Scientist: The starting design is a nanobody against a putative endonuclease from Flavobacteriaceae, with each chain numbered sequentially.

Target: MHFLYIIYSAKADKYYTGESNDVPARIKLHNSHRFLKAFTKAASDWKIKLIFKCENKTDAVFLERYIKRMKSRKFIQKIIERPDILEEILSTR

Starting design: DVQLVESGGGLVQPGGSLRLSCAASGFTTNNYVMGWFRQAPGKEREFIGAIFWSDGTTYYAVSEKGRFTISRDNSKNTLYLQMNSLRPEDTAVYYCAARRFRSIRIDPEIGYYWGQGTLVTVSS

Here is the predicted structure of the unmutated complex.
């Protein structure tokens, strides 16, 4: 089982999308800056906005890449409000 | 209609344990999430954890320190919160919550059905 997650930093006013089998552990790594060159290094106040359960890693990776390619804050906000969009993306893949 | 009814709140001494229950009705599929929030006086509603109803997968808030366990009884459509090693800081109204889709939002404002809340007081 894998999760797609969306986090937000109020300090940076930015969203970040990732995938993990252990979201709490991954967020702790973001906030401790263990990812040397990661986008999330800009802040230490990352908070979860959405967690979406995927059936497998392949689906979670697909959604992560899809959302990152869109490069759209408005799209991320729309997903947070209507996460059934993620199921629609998967079903039309 | 979705209805959620909490029970099991009360007064407990520090270091004690308490089990909350939430009976659910009105869902037509098992493709939903149930979880627990709490709200201490003067504070915002705080996410504790959730369970994906279809397969029992649990997710806990980062701030949770392993003292709380979420479980379910699928045959009774009932969600549980087992709270151990309780502290005065755990005093709050505890809310059962549900949402129709397989996602969790930590922000309590959108998409949840809510129970009435049950008060837990941890005091000597």
């Amino acid at each position: 089982m894998h999760f797609l997650y969306i986090i937000y930093s109020a300090k940076a006013d930015k969203y970040y999308t990732g995938e993990s089998n252990d979201v709490p552990a991954r967020i702790k790594l973001h906030n401790s800056h263990r990812f040397l060159k990661a986008f999330t290094k800009a802040a230490s106040d990352w908070k979860i906005k959405l967690i979406f359960k995927c059936e497998n890693k392949t689906d979670a990776v697909f959604l992560e890449r899809y959302i990152k390619r869109m490069k759209s804050r408005k799209f991320i906000q729309k997903i947070i409000e209507r996460p059934d969009i993620l199921e629609e993306i998967l079903s039309t893949r | 209609d979705v209805q959620l009814v909490e029970s099991g709140g009360g007064l407990v001494q520090p270091g004690g344990s308490l089990r909350l229950s939430c009976a659910a009705s009105g869902f037509t599929t098992n493709n939903y999430v149930m979880g627990w929030f709490r709200q201490a006086p003067g504070k915002e509603r705080e996410f504790i954890g959730a369970i994906f109803w279809s397969d029992g997968t649990t997710y806990y808030a980062v701030s949770e320190k392993g003292r709380f366990t979420i479980s379910r009884d699928n045959s009774k459509n009932t969600l549980y919160l087992q709270m151990n090693s309780l502290r005065p800081e755990d005093t709050a109204v505890y809310y059962c919550a549900a949402r129709r889709f397989r996602s969790i939002r930590i922000d309590p404002e959108i998409g949840y059905y809510w129970g009435q809340g049950t008060l837990v007081t941890v005091s000597s």

How does it sit?

Colleague: Its CDR3 pairs backbone to backbone with the target strand spanning Ile48 to Cys54 and reaches the helical residues around target Pro83. CDR2 covers target Phe3, Pro24 and Lys53. All structures and effects here are computer predictions, with nothing measured in a lab. Each design is compared with the template, the best so far.

Scientist: Binder Thr57 touches target Met1, while binder Arg102 meets target Phe52, Lys53 and Glu87. What does Thr57Ser + Arg102Ser do?

Colleague: It is predicted to be harmless, and the template stays. Ser57 only grazes the target. Ser102 loses the salt bridge to target Glu87 but keeps the backbone hydrogen bond to Lys53, suggesting the bridge is dispensable.

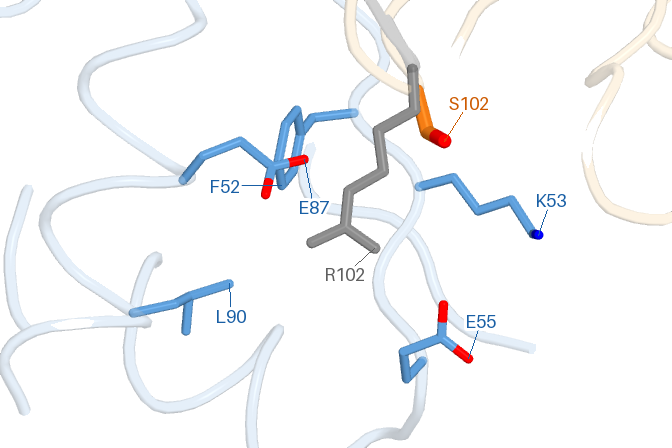
Arg102Ser near target Phe52, Lys53 and Glu87, with the old side chain gray, the new orange and target residues blue. Only one of the repeated predictions is pictured each time, with dashes for its possible hydrogen bonds; the text goes by what most predictions agree on, which may be fewer bonds.

Scientist: And Tyr59Lys + Ile106Val? Tyr59 lies on target Val23, Pro24, Ile48 and Ile51, and Ile106 also touches that Ile48.

Colleague: This pair is predicted to diminish binding. No reliable pose emerges, though a charge plausibly suits that hydrophobic patch poorly.

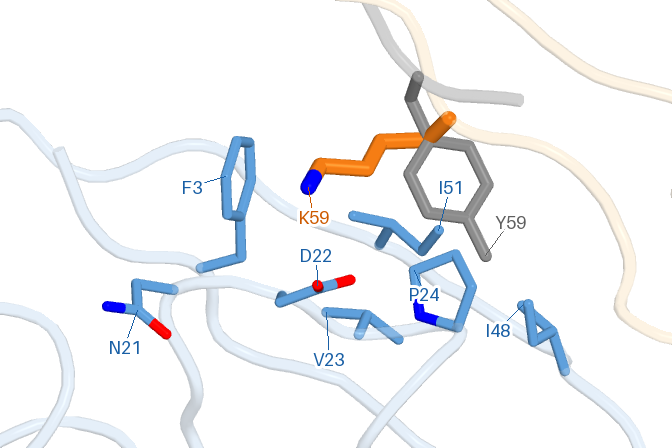
Tyr59Lys beside target Val23, Pro24, Ile48 and Ile51.

Scientist: What about Arg102Tyr + Ile106Ala, replacing the side chains at target Glu87 and Ile48?

Colleague: It is predicted to be harmful. The binder's placement is uncertain, so contacts cannot explain why.

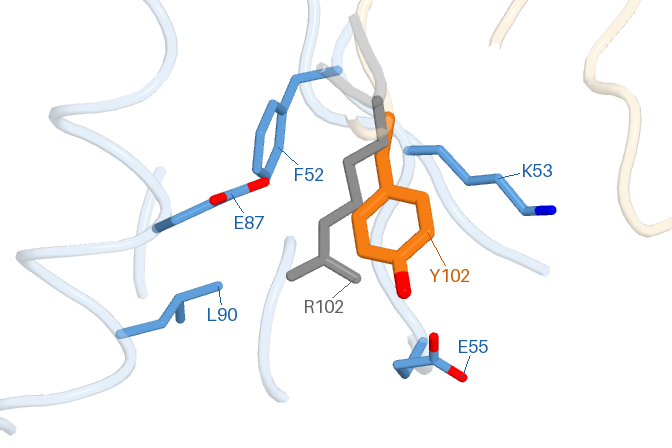
Arg102Tyr near target Phe52, Lys53 and Glu87.

Scientist: Arg105Leu + Ile106Thr changes CDR3 residues resting on target Ile80 and Ile48. What happens?

Colleague: It is predicted to boost binding greatly and becomes the template. Leu105 settles against target Leu50 and Pro83. Thr106 still touches target Ile48 and hydrogen-bonds to the backbone there and at Lys49. Together, the hydrophobic fit and added strand pairing probably outweigh binder Asp107's lost salt bridge to target Lys49.

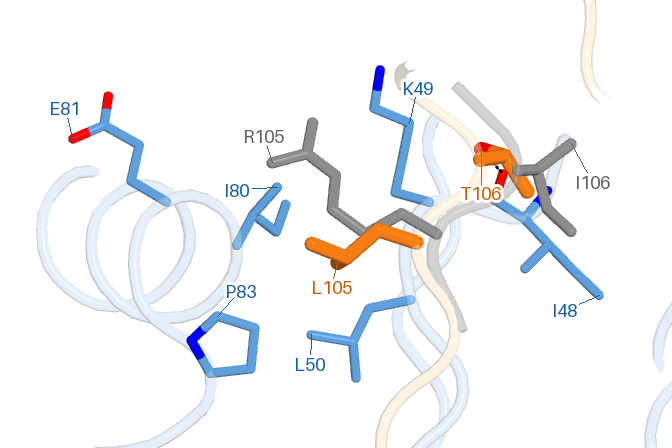
Arg105Leu + Ile106Thr among target Ile48, Lys49, Leu50 and Pro83.

Scientist: Binder Ser103 contacts target Phe52 and Pro83, and binder Ile110 contacts target Ile80 and Glu81. How does Ser103Ala + Ile110Gly fare?

Colleague: The pair is predicted to be very helpful, and both carry forward. Ala103 stays on target Pro83, Gly110 has no lasting contact, and binder Phe101 gains target Phe52, Pro83 and Glu87. Trimming these side chains may let CDR3 seat better.

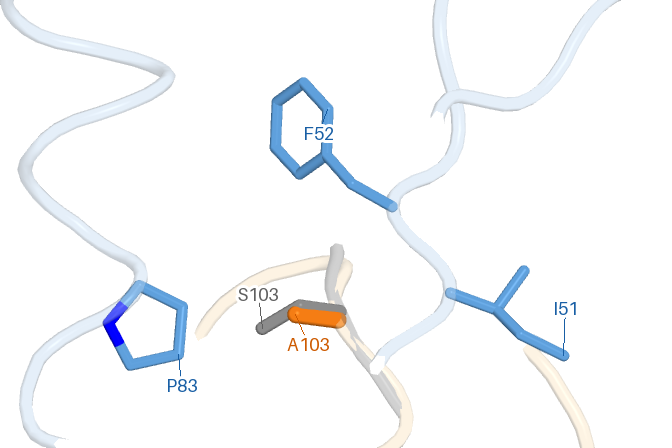
Ser103Ala beside target Ile51, Phe52 and Pro83.

Scientist: Then Ala103Val + Ile104Ser? Ala103 touches target Pro83, and Ile104 pairs with the backbone of target Ile51.

Colleague: That is predicted to diminish binding sharply. Without a dependable pose, I can only suggest that valine crowds the site or serine weakens the strand.

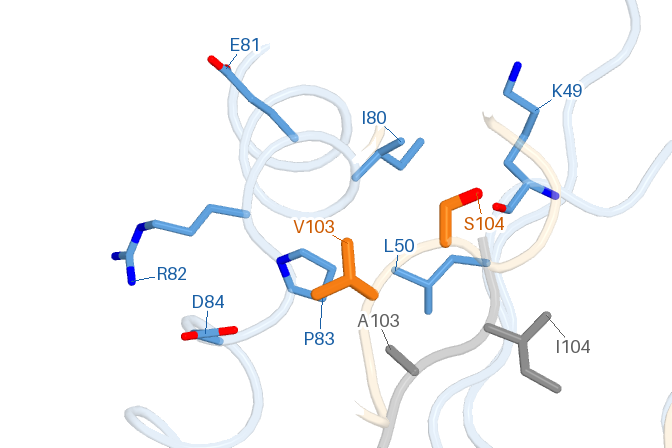
Ala103Val + Ile104Ser laid onto the template's pose, near target Lys49, Leu50 and Pro83.

Scientist: Binder Phe52 sits on target Phe3, Ile51 and Lys53, and binder Leu105 on target Leu50 and Pro83. What of Phe52Tyr + Leu105Tyr?

Colleague: It is predicted to be very harmful. Tyr52 hydrogen-bonds to the target backbone at Ile51, and Tyr105 does so at target Ile80. Those bonds may not repay the cost of burying hydroxyls and extra bulk.

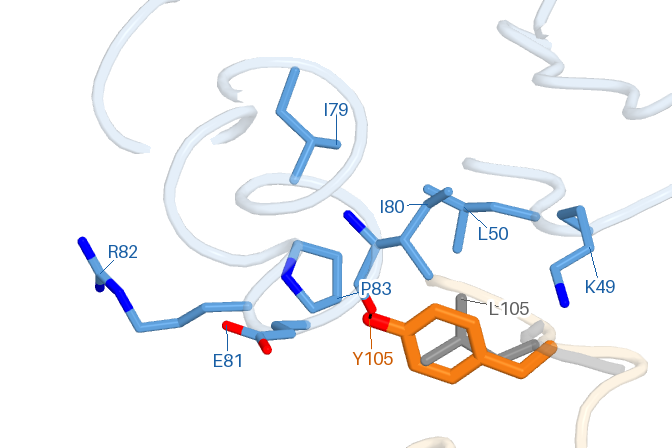
Leu105Tyr among target Leu50, Ile80 and Pro83.

Scientist: Phe52Leu + Phe101Arg changes that same CDR2 ring and the CDR3 ring on target Phe52, Pro83, Asp84 and Glu87. The result?

Colleague: Binding is predicted to diminish greatly. Arg101 forms salt bridges with target Asp84 and Glu87, but Leu52 retains only target Lys53, which loses its hydrogen bond to binder Ser54 and its backbone pairing with binder Arg102. The new charge pairs apparently cannot compensate.

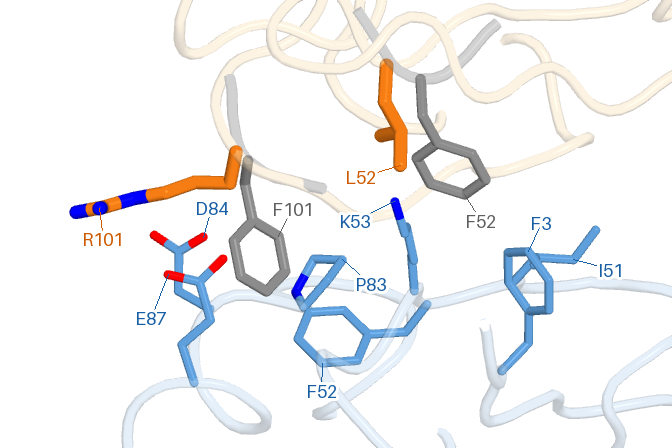
Phe52Leu + Phe101Arg with target Phe3, Lys53, Asp84 and Glu87.

Scientist: How about Ile104Phe + Thr106Ile, where the old residues bond to the target backbone at Ile51, Ile48 and Lys49?

Colleague: This design is predicted to be strongly harmful. Backbone pairing survives and Phe104 leans on target Ile51, but Ile106 has no hydroxyl for target Ile48. That loss may matter, as may the larger ring.

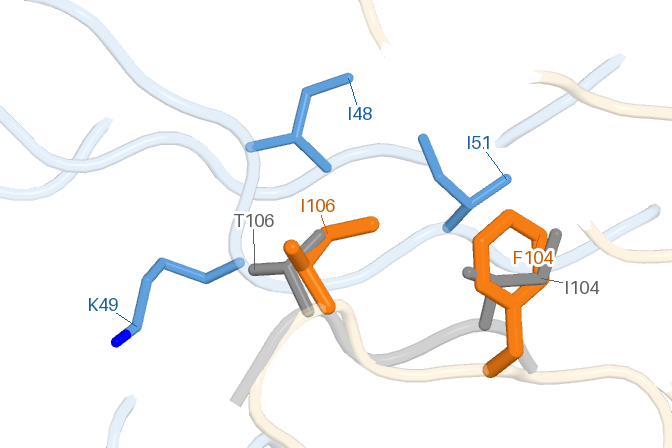
Ile104Phe + Thr106Ile along target Ile48, Lys49 and Ile51.

Scientist: Binder Arg99 and Leu105 both touch target Pro83, the leucine also reaching Leu50. What does Arg99Val + Leu105Ile give?

Colleague: Predicted binding is about unchanged, so the template stays. Val99 loses steady contact while Ile105 keeps target Pro83, so an aliphatic residue at 105 may suffice there.

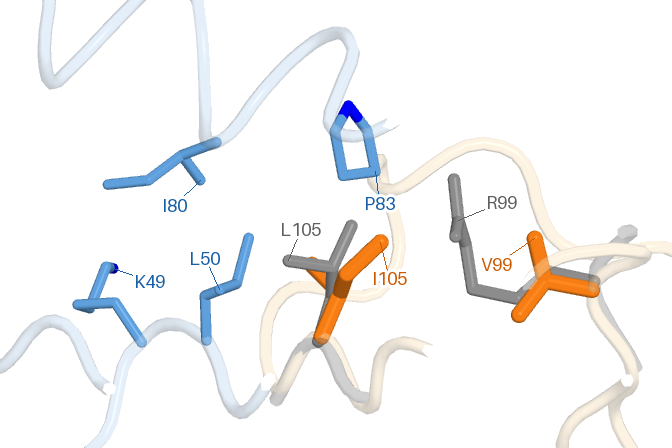
Arg99Val + Leu105Ile near target Leu50 and Pro83.

Scientist: And Ala103Phe + Thr106Phe, at the contacts with target Pro83 and with Ile48 and Lys49?

Colleague: It is predicted to diminish binding substantially. Phe103 spreads over target Phe52, Pro83, Asp84, Leu86 and Glu87, while binder Phe101 loses contacts and Phe106 lacks threonine's hydroxyl bond. Crowding could be responsible, despite the wider reach.

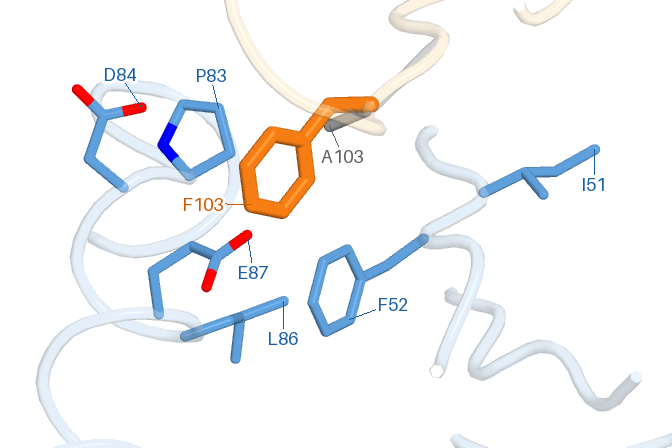
Ala103Phe among target Phe52, Pro83, Leu86 and Glu87.

Scientist: Ala103Ser + Leu105Arg restores starting residues where the template touches target Pro83 and Leu50. What follows?

Colleague: The reversal is predicted to be very harmful. Ser103 adds target Phe52, and Arg105 bonds to target Glu81 and the Ile80 backbone, yet binder Thr106 loses its pairing with target Lys49. Polar residues here may pull the loop out of position.

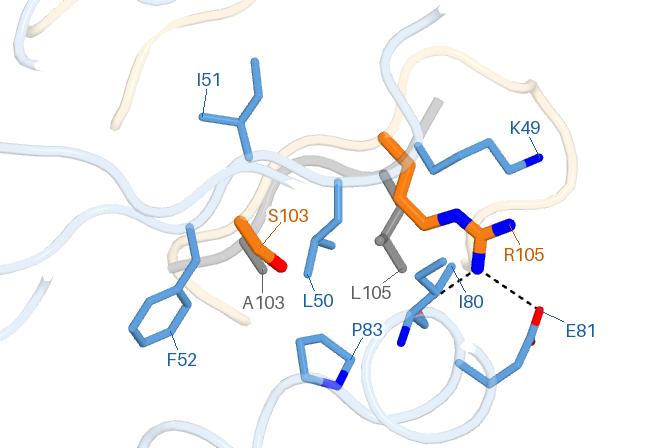
Ala103Ser + Leu105Arg near target Leu50, Ile80, Glu81 and Pro83.

Scientist: What about Phe101Tyr + Arg102Leu? Both old residues contact target Phe52 and Glu87, and the ring also covers Pro83 and Asp84.

Colleague: Together they are predicted to diminish binding. Tyr101 keeps only target Asp84 and Glu87, and Leu102 only target Lys53. Both leave target Phe52, which may be the cost.

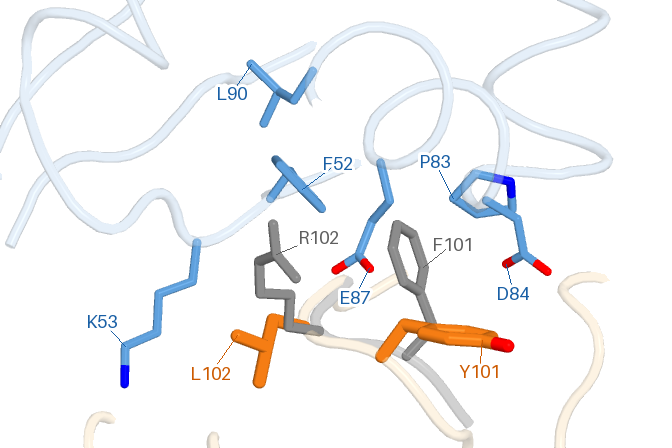
Phe101Tyr + Arg102Leu with target Phe52, Lys53, Asp84 and Glu87.

Scientist: In CDR2, Ser54 hydrogen-bonds to target Lys53, and Tyr59 covers target Pro24, Ile48 and Ile51. How does Ser54Asp + Tyr59Val do?

Colleague: It is predicted to be harmless, without replacing the template. Asp54 forms a salt bridge with target Lys53, and Val59 keeps target Pro24 and Ile51. Binder framework residue Val62 picks up target Ile27 and Ile48, perhaps making up for the missing ring.

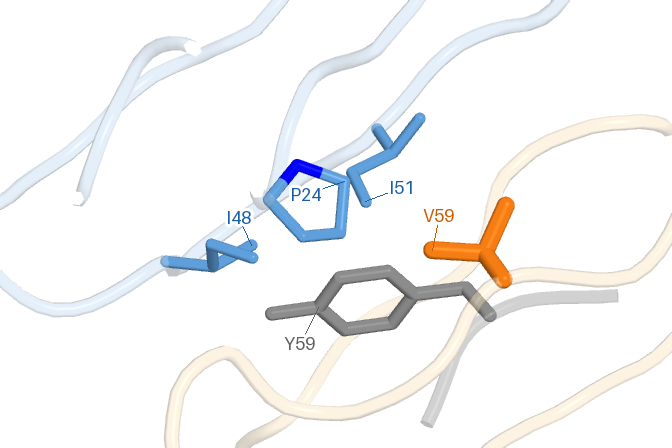
Tyr59Val beside target Pro24, Ile48 and Ile51.

Scientist: Phe101Gly + Gly111Tyr removes the ring on target Phe52, Pro83, Asp84 and Glu87, and adds one at a position without stable contact. The effect?

Colleague: It is predicted to boost binding, making this the template. Gly101 merely brushes target Glu87, and Tyr111 has no steady partner. The contacts don't explain the gain, though loop shape might.

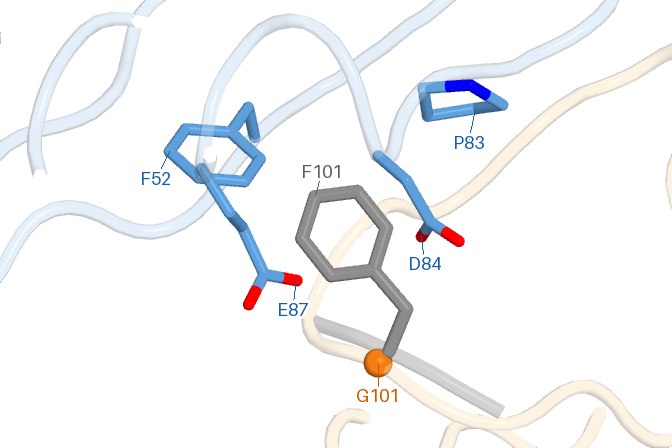
Phe101Gly near target Phe52, Pro83, Asp84 and Glu87.

Scientist: And Tyr59Ile + Asp107Leu? Tyr59 is on its hydrophobic patch, and in this template Asp107 again bridges to target Lys49.

Colleague: The pair is predicted to be harmless, and the template holds. Ile59 keeps target Pro24 and Ile51, while Leu107 hardly reaches target Lys49. That salt bridge seems optional too.

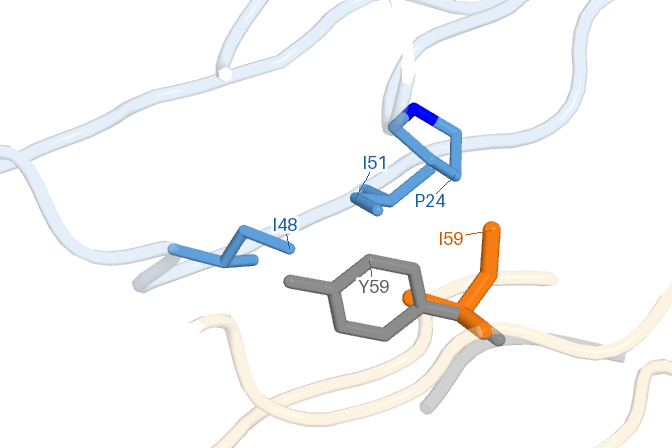
Tyr59Ile against target Pro24, Ile48 and Ile51.

Scientist: What does Phe52Asn + Tyr59Arg do to the CDR2 rings covering target Phe3, Pro24, Ile48, Ile51 and Lys53?

Colleague: Replacing them is predicted to diminish binding severely. No trustworthy pose results, plausibly because polar side chains cannot supply the same hydrophobic packing.

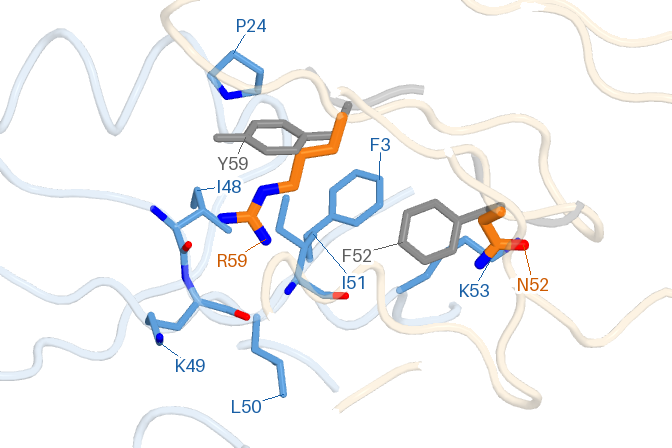
Phe52Asn + Tyr59Arg laid onto the template's pose, near target Phe3, Pro24, Ile48 and Ile51.

Scientist: Which design is best overall?

Colleague: The one carrying Phe101Gly + Ser103Ala + Arg105Leu + Ile106Thr + Ile110Gly + Gly111Tyr. It has a confidently modelled interface and is predicted to bind far better than the start.

Final design: DVQLVESGGGLVQPGGSLRLSCAASGFTTNNYVMGWFRQAPGKEREFIGAIFWSDGTTYYAVSEKGRFTISRDNSKNTLYLQMNSLRPEDTAVYYCAARRGRAILTDPEGYYYWGQGTLVTVSS

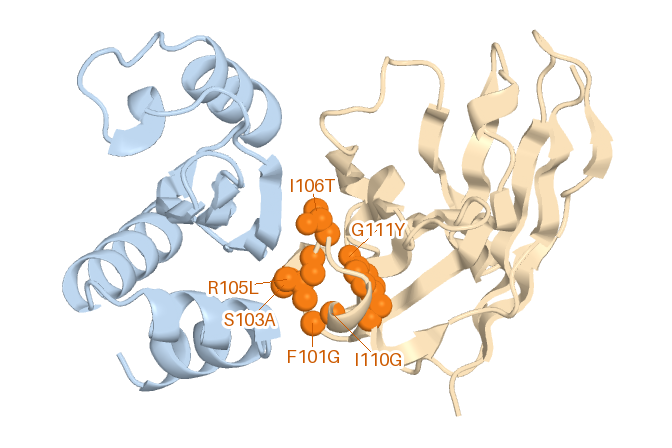
The final complex, with the target pale blue, the binder pale orange and side chains that differ from the start as orange spheres.

Scientist: So what does this target want from a binder?

Colleague: The mutations come in pairs, so single-position preferences are inferences. The predictions favor a CDR3 whose residues 102, 104 and 106 pair with the target backbone at Lys53, Ile51 and Lys49. Along that loop they favor a small alanine at 103, isoleucine retained at 104, leucine or isoleucine at 105 against target Pro83, and threonine at 106 to bond with the backbone of target Ile48. In CDR2, they favor phenylalanine at 52, tyrosine or an aliphatic residue at 59, and polar or acidic partners for target Lys53 at binder positions 54 and 55. Glycine suits binder positions 101 and 110, at least alongside Tyr111.

They disfavor designs with bulk at 103, positive charge at 59, arginine or tyrosine at 105, or salt bridges gained at the expense of backbone pairing.